# Reading a minibinder interface on a single-stranded DNA-binding protein

Our target is a single-stranded DNA-binding protein from Bacteroidota: MMSVNKVILIGNVGKDPEVRYIENGTPVCTLPVATSESYVNKAGERITTTEWHNVVLRRSLADVAQKFVKKGTQVYVEGRIRTRSYDDKDGNKRYVTEIIANTFQLLGRRSDESVAGGVSSSADVSQEVKETLPTDEFTVPPGEVNDLPF

Our starting point is a helical minibinder of 93 residues: SIAAYMRELSLQGILKNQGYNSMEELQEDVLNFIRNNRDVITISHLDKIRRAIRRFMRKVRRKKDISREQRRENLRIGRELLRRVRALKRRLQ

Predicted structure:
């Protein structure tokens, strides 16, 4: 083995899956998955930071997501990281980093209980997450059609 | 169970040869299926997978829009993958 490209995540899905179809009816789904970590800073404040990942599910995994995944579902993901480029509306080259899933497991659904919604709000206020990621919309990169010639 | 359903969906995708543009892509899914289902994979699963690999190799042989070198490499990968699946089948017997 000349190199290792392995990603392992456990996180929560940020919106309901949207499955698209490419060549020959192949289903593909990009899921925004949030991972969070917390630490206590020098002032004694709990700081929570959240990272969003573009998890790409292909073929059977996209079908599973369509059937079983909803906003808030906790998932286990193994895969590889890939960065690709595309041209935006203004002709500028943009880069997107994706996690191409090889393994995908549902761990359960995020609780609908009020504890999930209310208690950690003050701890999260010091996070950059609100300013970096839109609340209800991820910019999903253009599809993979251009990278399939063989 | 959800795990069993996911396993069946993955297998069906392999068996139908859907969404594969190269033998490398099929190999990836076959190897992931074997790795993710090591404890429950059966000889029947492996026989079905071997037939799917051979079917895809026939598609590669007939494909008009690839170079000779691309065809050769895809068929080489397919033969190697068949050898590995046969070896695994022998270990289960």
């Amino acid at each position: 083995m000349m190199s290792v490209n392995k990603v392992i995540l456990i996180g929560n899905v940020g919106k309901d899956p949207e499955v698209r179809y490419i060549e020959n009816g192949t289903p593909v789904c990009t899921l925004p998955v949030a991972t969070s970590e917390s630490y206590v800073n020098k002032a004694g404040e709990r700081i929570t930071t959240t990272e969003w990942h573009n998890v790409v599910l292909r073929r059977s995994l996209a079908d599973v997501a369509q059937k079983f995944v909803k906003k808030g579902t906790q998932v286990y993901v193994e895969g590889r990281i890939r960065t690709r480029s595309y041209d935006d509306k203004d002709g500028n080259k943009r880069y997107v980093t994706e996690i191409i899933a090889n393994t995908f497991q549902l761990l359960g659904r995020r609780s609908d209980e009020s504890v999930a919604g209310g208690v950690s709000s003050s701890a999260d206020v010091s996070q950059e997450v609100k300013e970096t990621l839109p609340t209800d919309e991820f910019t999903v990169p253009p599809g993979e059609v251009n990278d399939l010639p063989f | 169970s959800i795990a069993a359903y996911m396993r069946e969906l993955s297998l069906q995708g392999i068996l139908k040869n859907q969404g594969y543009n190269s033998m490398e892509e099929l190999q990836e899914d076959v190897l992931n299926f074997i790795r993710n289902n090591r404890d429950v994979i059966t000889i029947s699963h492996l026989d079905k997978i071997r037939r799917a690999i051979r079917r895809f190799m026939r598609k590669v042989r007939r494909k008009k829009d690839i170079s000779r070198e691309q065809r050769r490499e895809n068929l080489r990968i397919g033969r190697e993958l068949l050898r590995r699946v046969r070896a695994l089948k022998r270990r289960l017997q």

Let's look at the site. The binder's first helix lies against a target helix bearing Ser60, Val64, Lys67 and Phe68. The following loop meets target Thr26 and Arg59. The second helix faces the target's Arg58, Arg59 and Arg80, and a strand carrying Asn102 and Thr103.

Every structure and binding effect here is computed, not measured. We compare each design with the best so far, which we call the reference.

## The first helix and the arginine cluster

A quick pass on Y5E with L9G predicts much better binding. Binder Tyr5 lies against target Lys67 and Phe68, while Glu5 keeps only Phe68, and Gly9 all but gives up leucine's contact with target Val64. However, the binder shifts, bringing its Met6 onto Phe68 and its Glu25 onto Arg59. Smaller side chains may allow a better seating, though neither substitution can take sole credit. This becomes the reference.

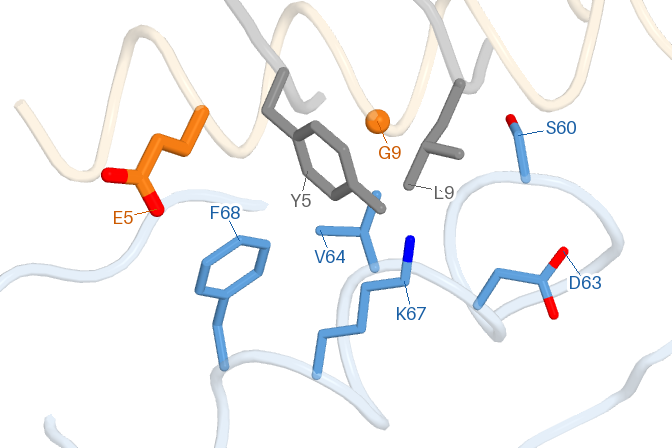
Y5E and L9G near target Val64, Lys67 and Phe68, with old side chains gray, new ones orange and target residues blue. The close-ups each come from a single predicted structure, whose polar contacts are dashed; the text follows the consensus of the predictions, so the two can differ.

The verdict on G19N with E28D is much weaker predicted binding. Binder Asn19 rests on target Pro27, replacing glycine's backbone hydrogen bond to Thr26. Binder Glu28 forms salt bridges with target Arg58, Arg59 and Arg80, whereas Asp28, one carbon shorter, only grazes Arg59. Lost reach is a plausible cause, but the loop change may contribute.

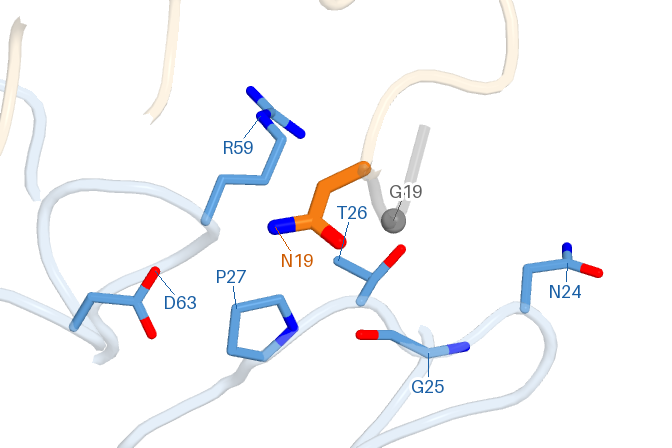
G19N beside target Thr26, Pro27 and Arg59.

Checked in silico, E25D with E28D looks like a downgrade. Binder Asp25 keeps the contact with target Arg59 and adds a salt bridge, but Asp28 again loses its bridges to the arginines. The new pairing apparently cannot make up for them.

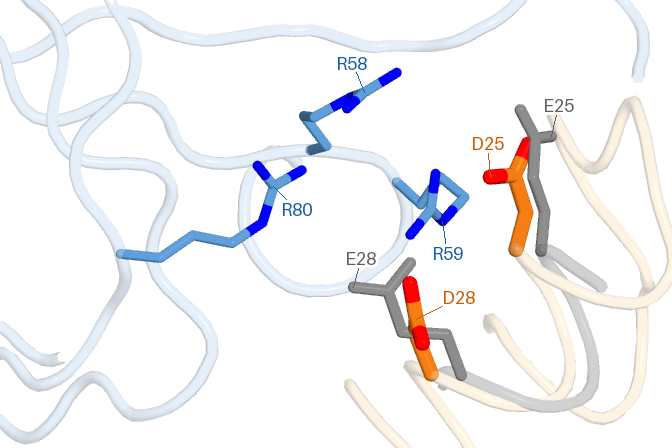
E25D and E28D facing target Arg58, Arg59 and Arg80.

Give the binder E25W, and we expect it to bind far worse. Like glutamate, Trp25 touches target Arg59, and it also reaches Thr26 and Leu148. But the pose moves, and binder Asn21 loses its hydrogen bond to target Asn24. A bulky, uncharged ring probably fits poorly beside this positive patch.

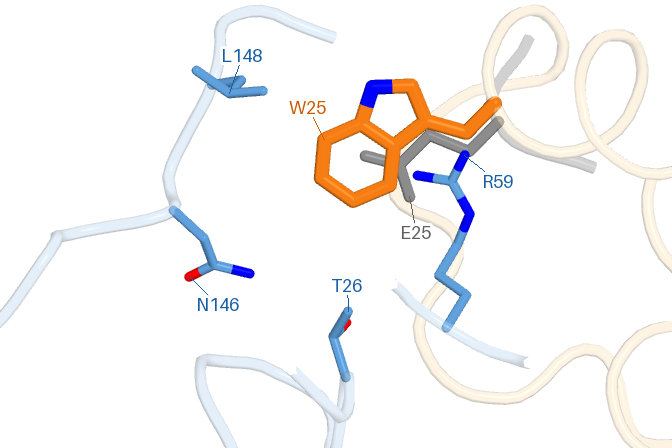
E25W among target Thr26, Arg59 and Leu148.

## Along both helices and the connecting loop

Predicted affinity after I14T with N32Q stands far below the reference's. Beforehand, binder Ile14 brushes target Ser60, and binder Asn32 sits against Asn102. The variant cannot be placed reliably, so we have no new contacts to explain the drop.

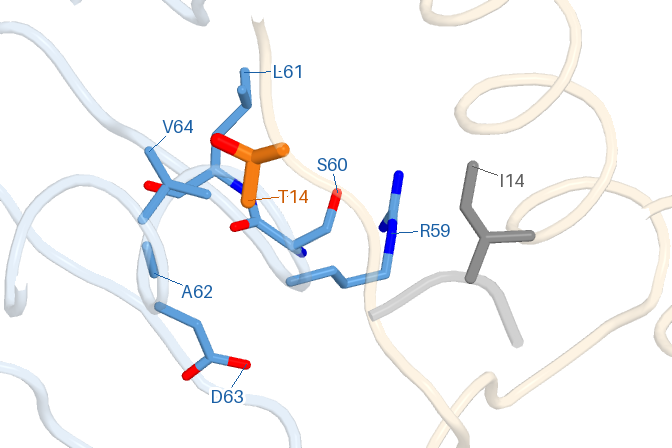
I14T overlaid on the reference pose, near target Arg59, Ser60 and Leu61.

A quick calculation on I2L with R35S suggests a large loss of binding. Binder Ile2 scarcely meets target Leu106. Binder Arg35, although near the positive Lys6 of the target, pairs with Glu78 and hydrogen-bonds to Asn102 and Thr103. Serine is presumably too short for that, but with two substitutions and no dependable pose, the cause stays open.

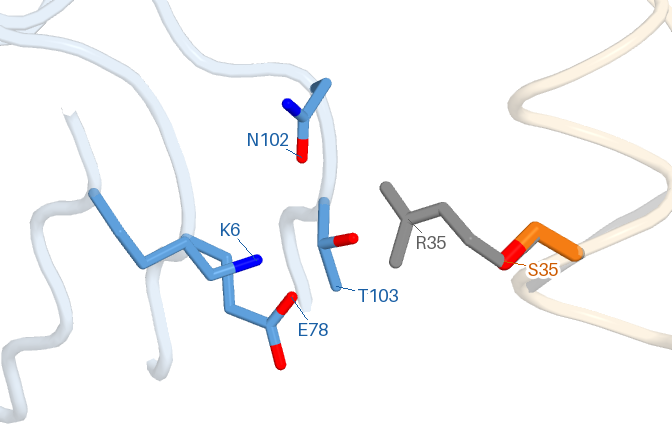
R35S overlaid on the reference pose, with target Lys6, Glu78, Asn102 and Thr103.

For G9F, the prediction is that it helps binding. Binder Gly9 hardly reaches target Val64, while Phe9 lies across Asp63, Val64, Lys67 and Phe68. The ring likely fills vacant space and covers nonpolar surface on the target helix. We carry Phe9 forward, alongside Glu5.

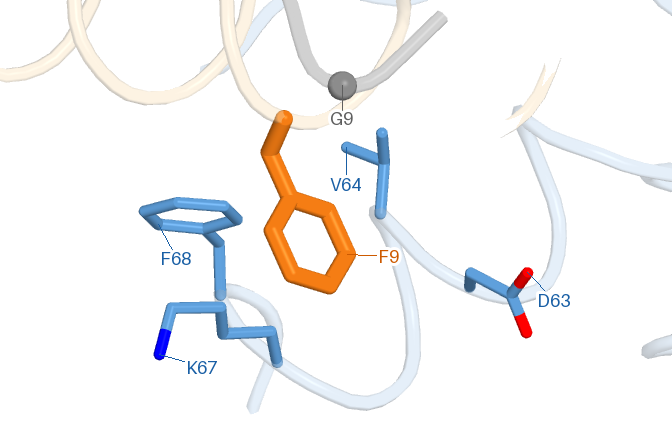
G9F against target Asp63, Val64, Lys67 and Phe68.

In silico, M6Y with R35H looks like a severe downgrade. Binder Met6 nestles among target Val64, Phe68 and Leu106, where a rigid tyrosine might not fit. Histidine, meanwhile, may not sustain binder Arg35's links to Glu78, Asn102 and Thr103. Both ideas are tentative, because the new pose is uncertain.

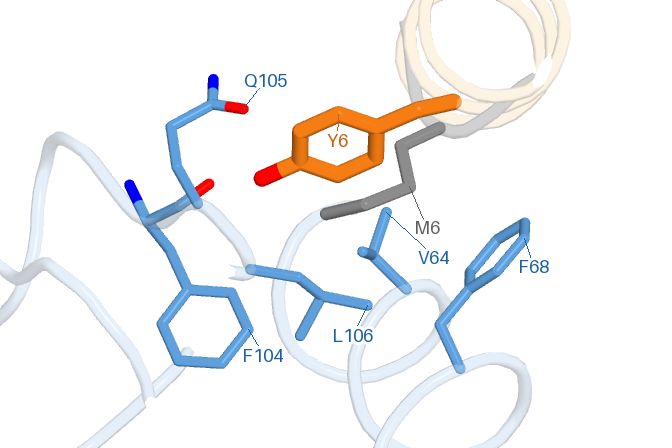
M6Y overlaid on the reference pose, near target Val64, Phe68 and Leu106.

With S10V and G19H, the binder is expected to bind better. Its Val10, like serine, only skims the target helix. Its His19 trades the backbone bond to target Thr26 for contact with Pro27 and Arg59 and a hydrogen bond to Asp63. These may outweigh the loss of binder Asn21's bond to Asn24 and Arg35's bridge to Glu78, and Arg35 also escapes the nearby charge of target Lys6. We cannot separate the substitutions, and both enter the reference.

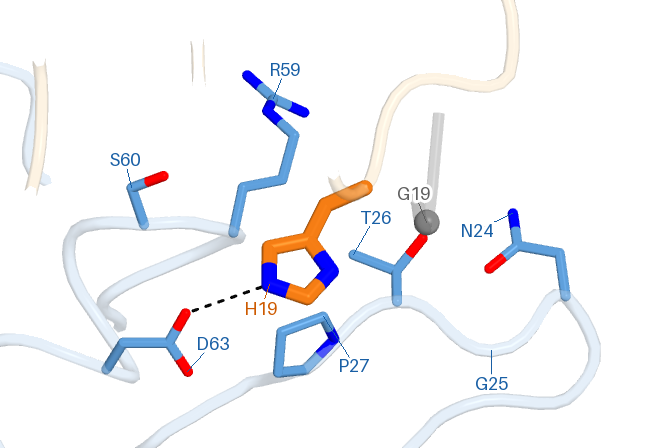
G19H with target Pro27, Arg59 and Asp63.

## Around the rim of the site

Computed affinity after I2Y stands about level with the reference's. Where binder Ile2 grazes target Phe68 and Leu106, Tyr2 rests on both and on Arg110. Binder Met6 gains target Phe104, and binder Arg35 links to Glu78 and Asn102. The extra contacts bring no clear benefit, so Ile2 stays.

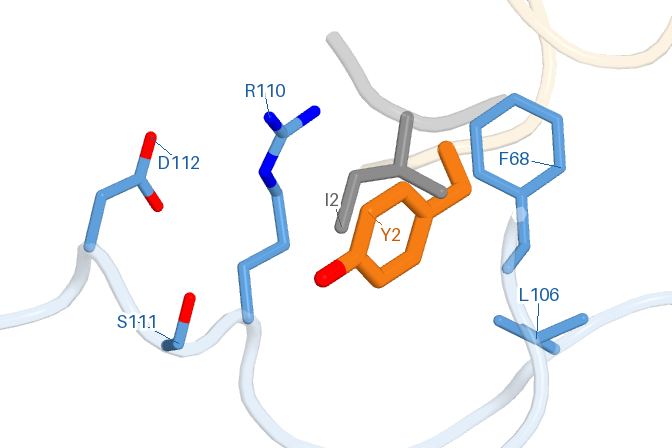
I2Y near target Phe68, Leu106 and Arg110.

A quick pass on N32D predicts little change in binding. Both side chains sit against target Asn102, suggesting that their similar shape matters more than charge. Elsewhere, binder Met6 picks up Phe104 while Phe9 lets go of Phe68. We keep Asn32.

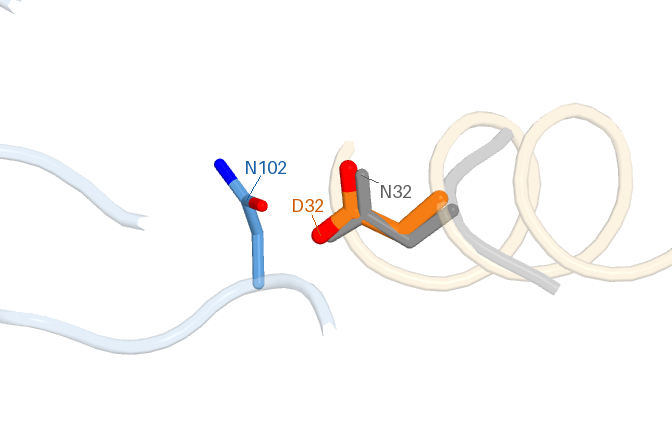
N32D beside target Asn102.

The computed verdict on N21R with E28A is that the pair hurts binding. Binder Arg21 stays against target Asn24 and swaps a hydrogen bond with Thr26 for a salt bridge with Glu23. Binder Ala28 touches target Phe150 but cannot pair with the arginines. That loss probably outweighs the gains, which also include binder Met6 reaching Phe104 and Arg35 bonding to Asn102.

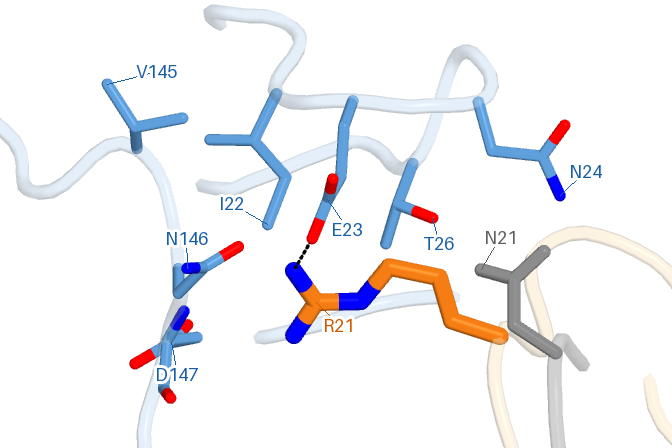
N21R near target Glu23, Asn24 and Thr26.

Checked computationally, H45Q looks like a wash. This position lies in the binder's third helix, and neither side chain makes lasting contact with the target, which likely explains the indifference. His45 remains.

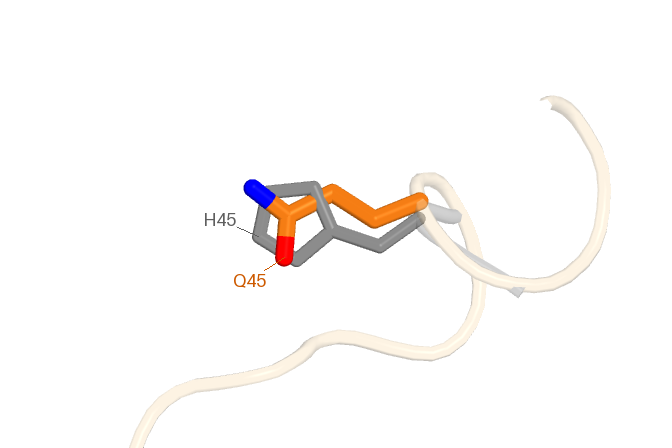
H45Q, with no target residue close enough to draw.

## The target helix and its neighboring strand

Given F9L and D29E, the binder is predicted to bind far worse. Its Leu9 keeps phenylalanine's contacts with target Lys67 and Phe68 and adds Val64, and its Glu29 preserves the bridge to Arg59. Those contacts don't explain the drop. The binder's loop may: despite some new contacts, His19 loses its hydrogen bond to target Asp63, and Asn21 switches its bond from Thr26 to Asn24.

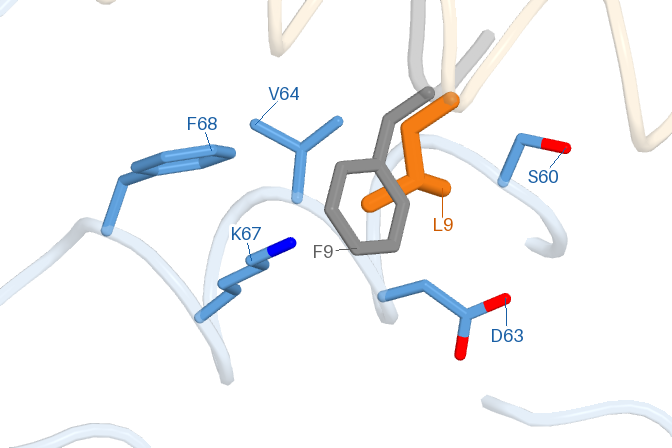
F9L against target Val64, Lys67 and Phe68.

Modelled affinity after E5K with N32Y falls far below the reference's. Binder Lys5 still touches target Phe68, while Tyr32 leaves Asn102 for Leu61, Thr103 and Phe104, bonding to the Phe104 backbone. The binder shifts and gains other hydrogen bonds, but its Glu28 loses Arg80 and its Asn36 loses the bond to Thr103. The large ring may displace the second helix, though the charge reversal could also matter.

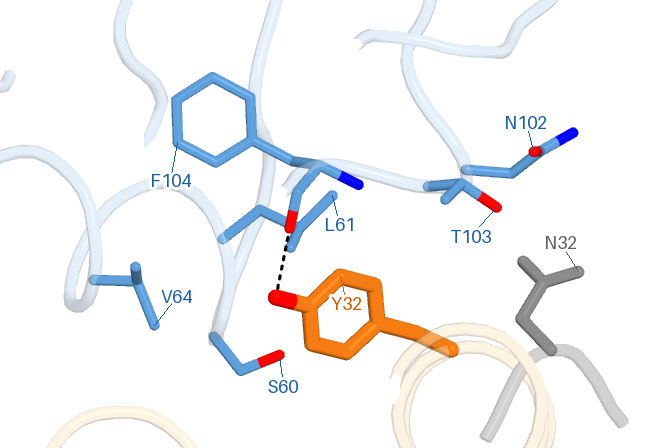
N32Y among target Leu61, Asn102, Thr103 and Phe104.

A quick calculation on D29E with N36E points to much poorer binding. Binder Glu29 exchanges the bridge to target Arg59 for a hydrogen bond to Ser60. Binder Glu36 holds on to target Thr103, but loses the Asn102 backbone bond and approaches the negative Glu78. As the pose moves, binder Glu28 parts from Arg80 and Asn32 from Asn102. Extra length and charge repulsion could both contribute, and the reference stands.

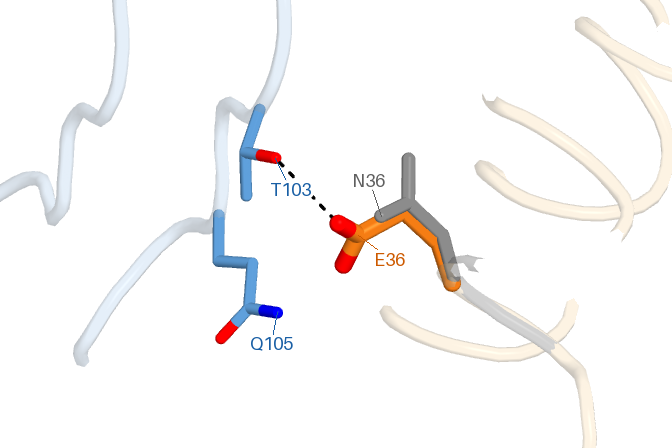
N36E near target Thr103 and Gln105, with the old binder overlaid on the new pose.

## What this target wants

The best design of the series carries Y5E, L9F, S10V and G19H, and is predicted to bind far better than the start: SIAAEMREFVLQGILKNQHYNSMEELQEDVLNFIRNNRDVITISHLDKIRRAIRRFMRKVRRKKDISREQRRENLRIGRELLRRVRALKRRLQ

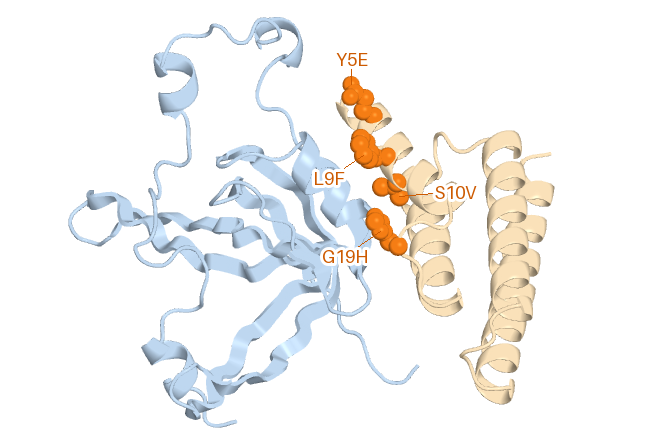
The whole final complex, with the target pale blue, the binder pale orange and side chains that differ from the start as orange spheres.

On the binder's first helix, the predictions favor flexible, nonpolar Met6 and aromatic Phe9, which together cover target Val64, Lys67, Phe68 and Leu106, with Glu5 alongside. In the loop, they favor His19 bonding to target Asp63, with Tyr20 against Arg59 and Asn21 bonding to Thr26. Of the retained substitutions, only Phe9 shows a benefit on its own, and that is against glycine.

On the second helix, they favor acids of the appropriate length, Glu25, Glu28 and Asp29, facing the target's arginines. Every design that shortens Glu28 or lengthens Asp29 fares worse, though always with a second substitution. Opposite target Asn102 and Thr103, they favor compact polar side chains: asparagine or aspartate at binder position 32, and asparagine at 36.

The predictions discourage tryptophan at binder position 25 and, on paired evidence only, tyrosine at 6 or 32, glutamate at 36 and replacing Arg35. Extra contacts at the rim offer little predicted benefit, so the priority is to cover the target helix while keeping the loop's hydrogen bonds and the bridges to the arginines intact.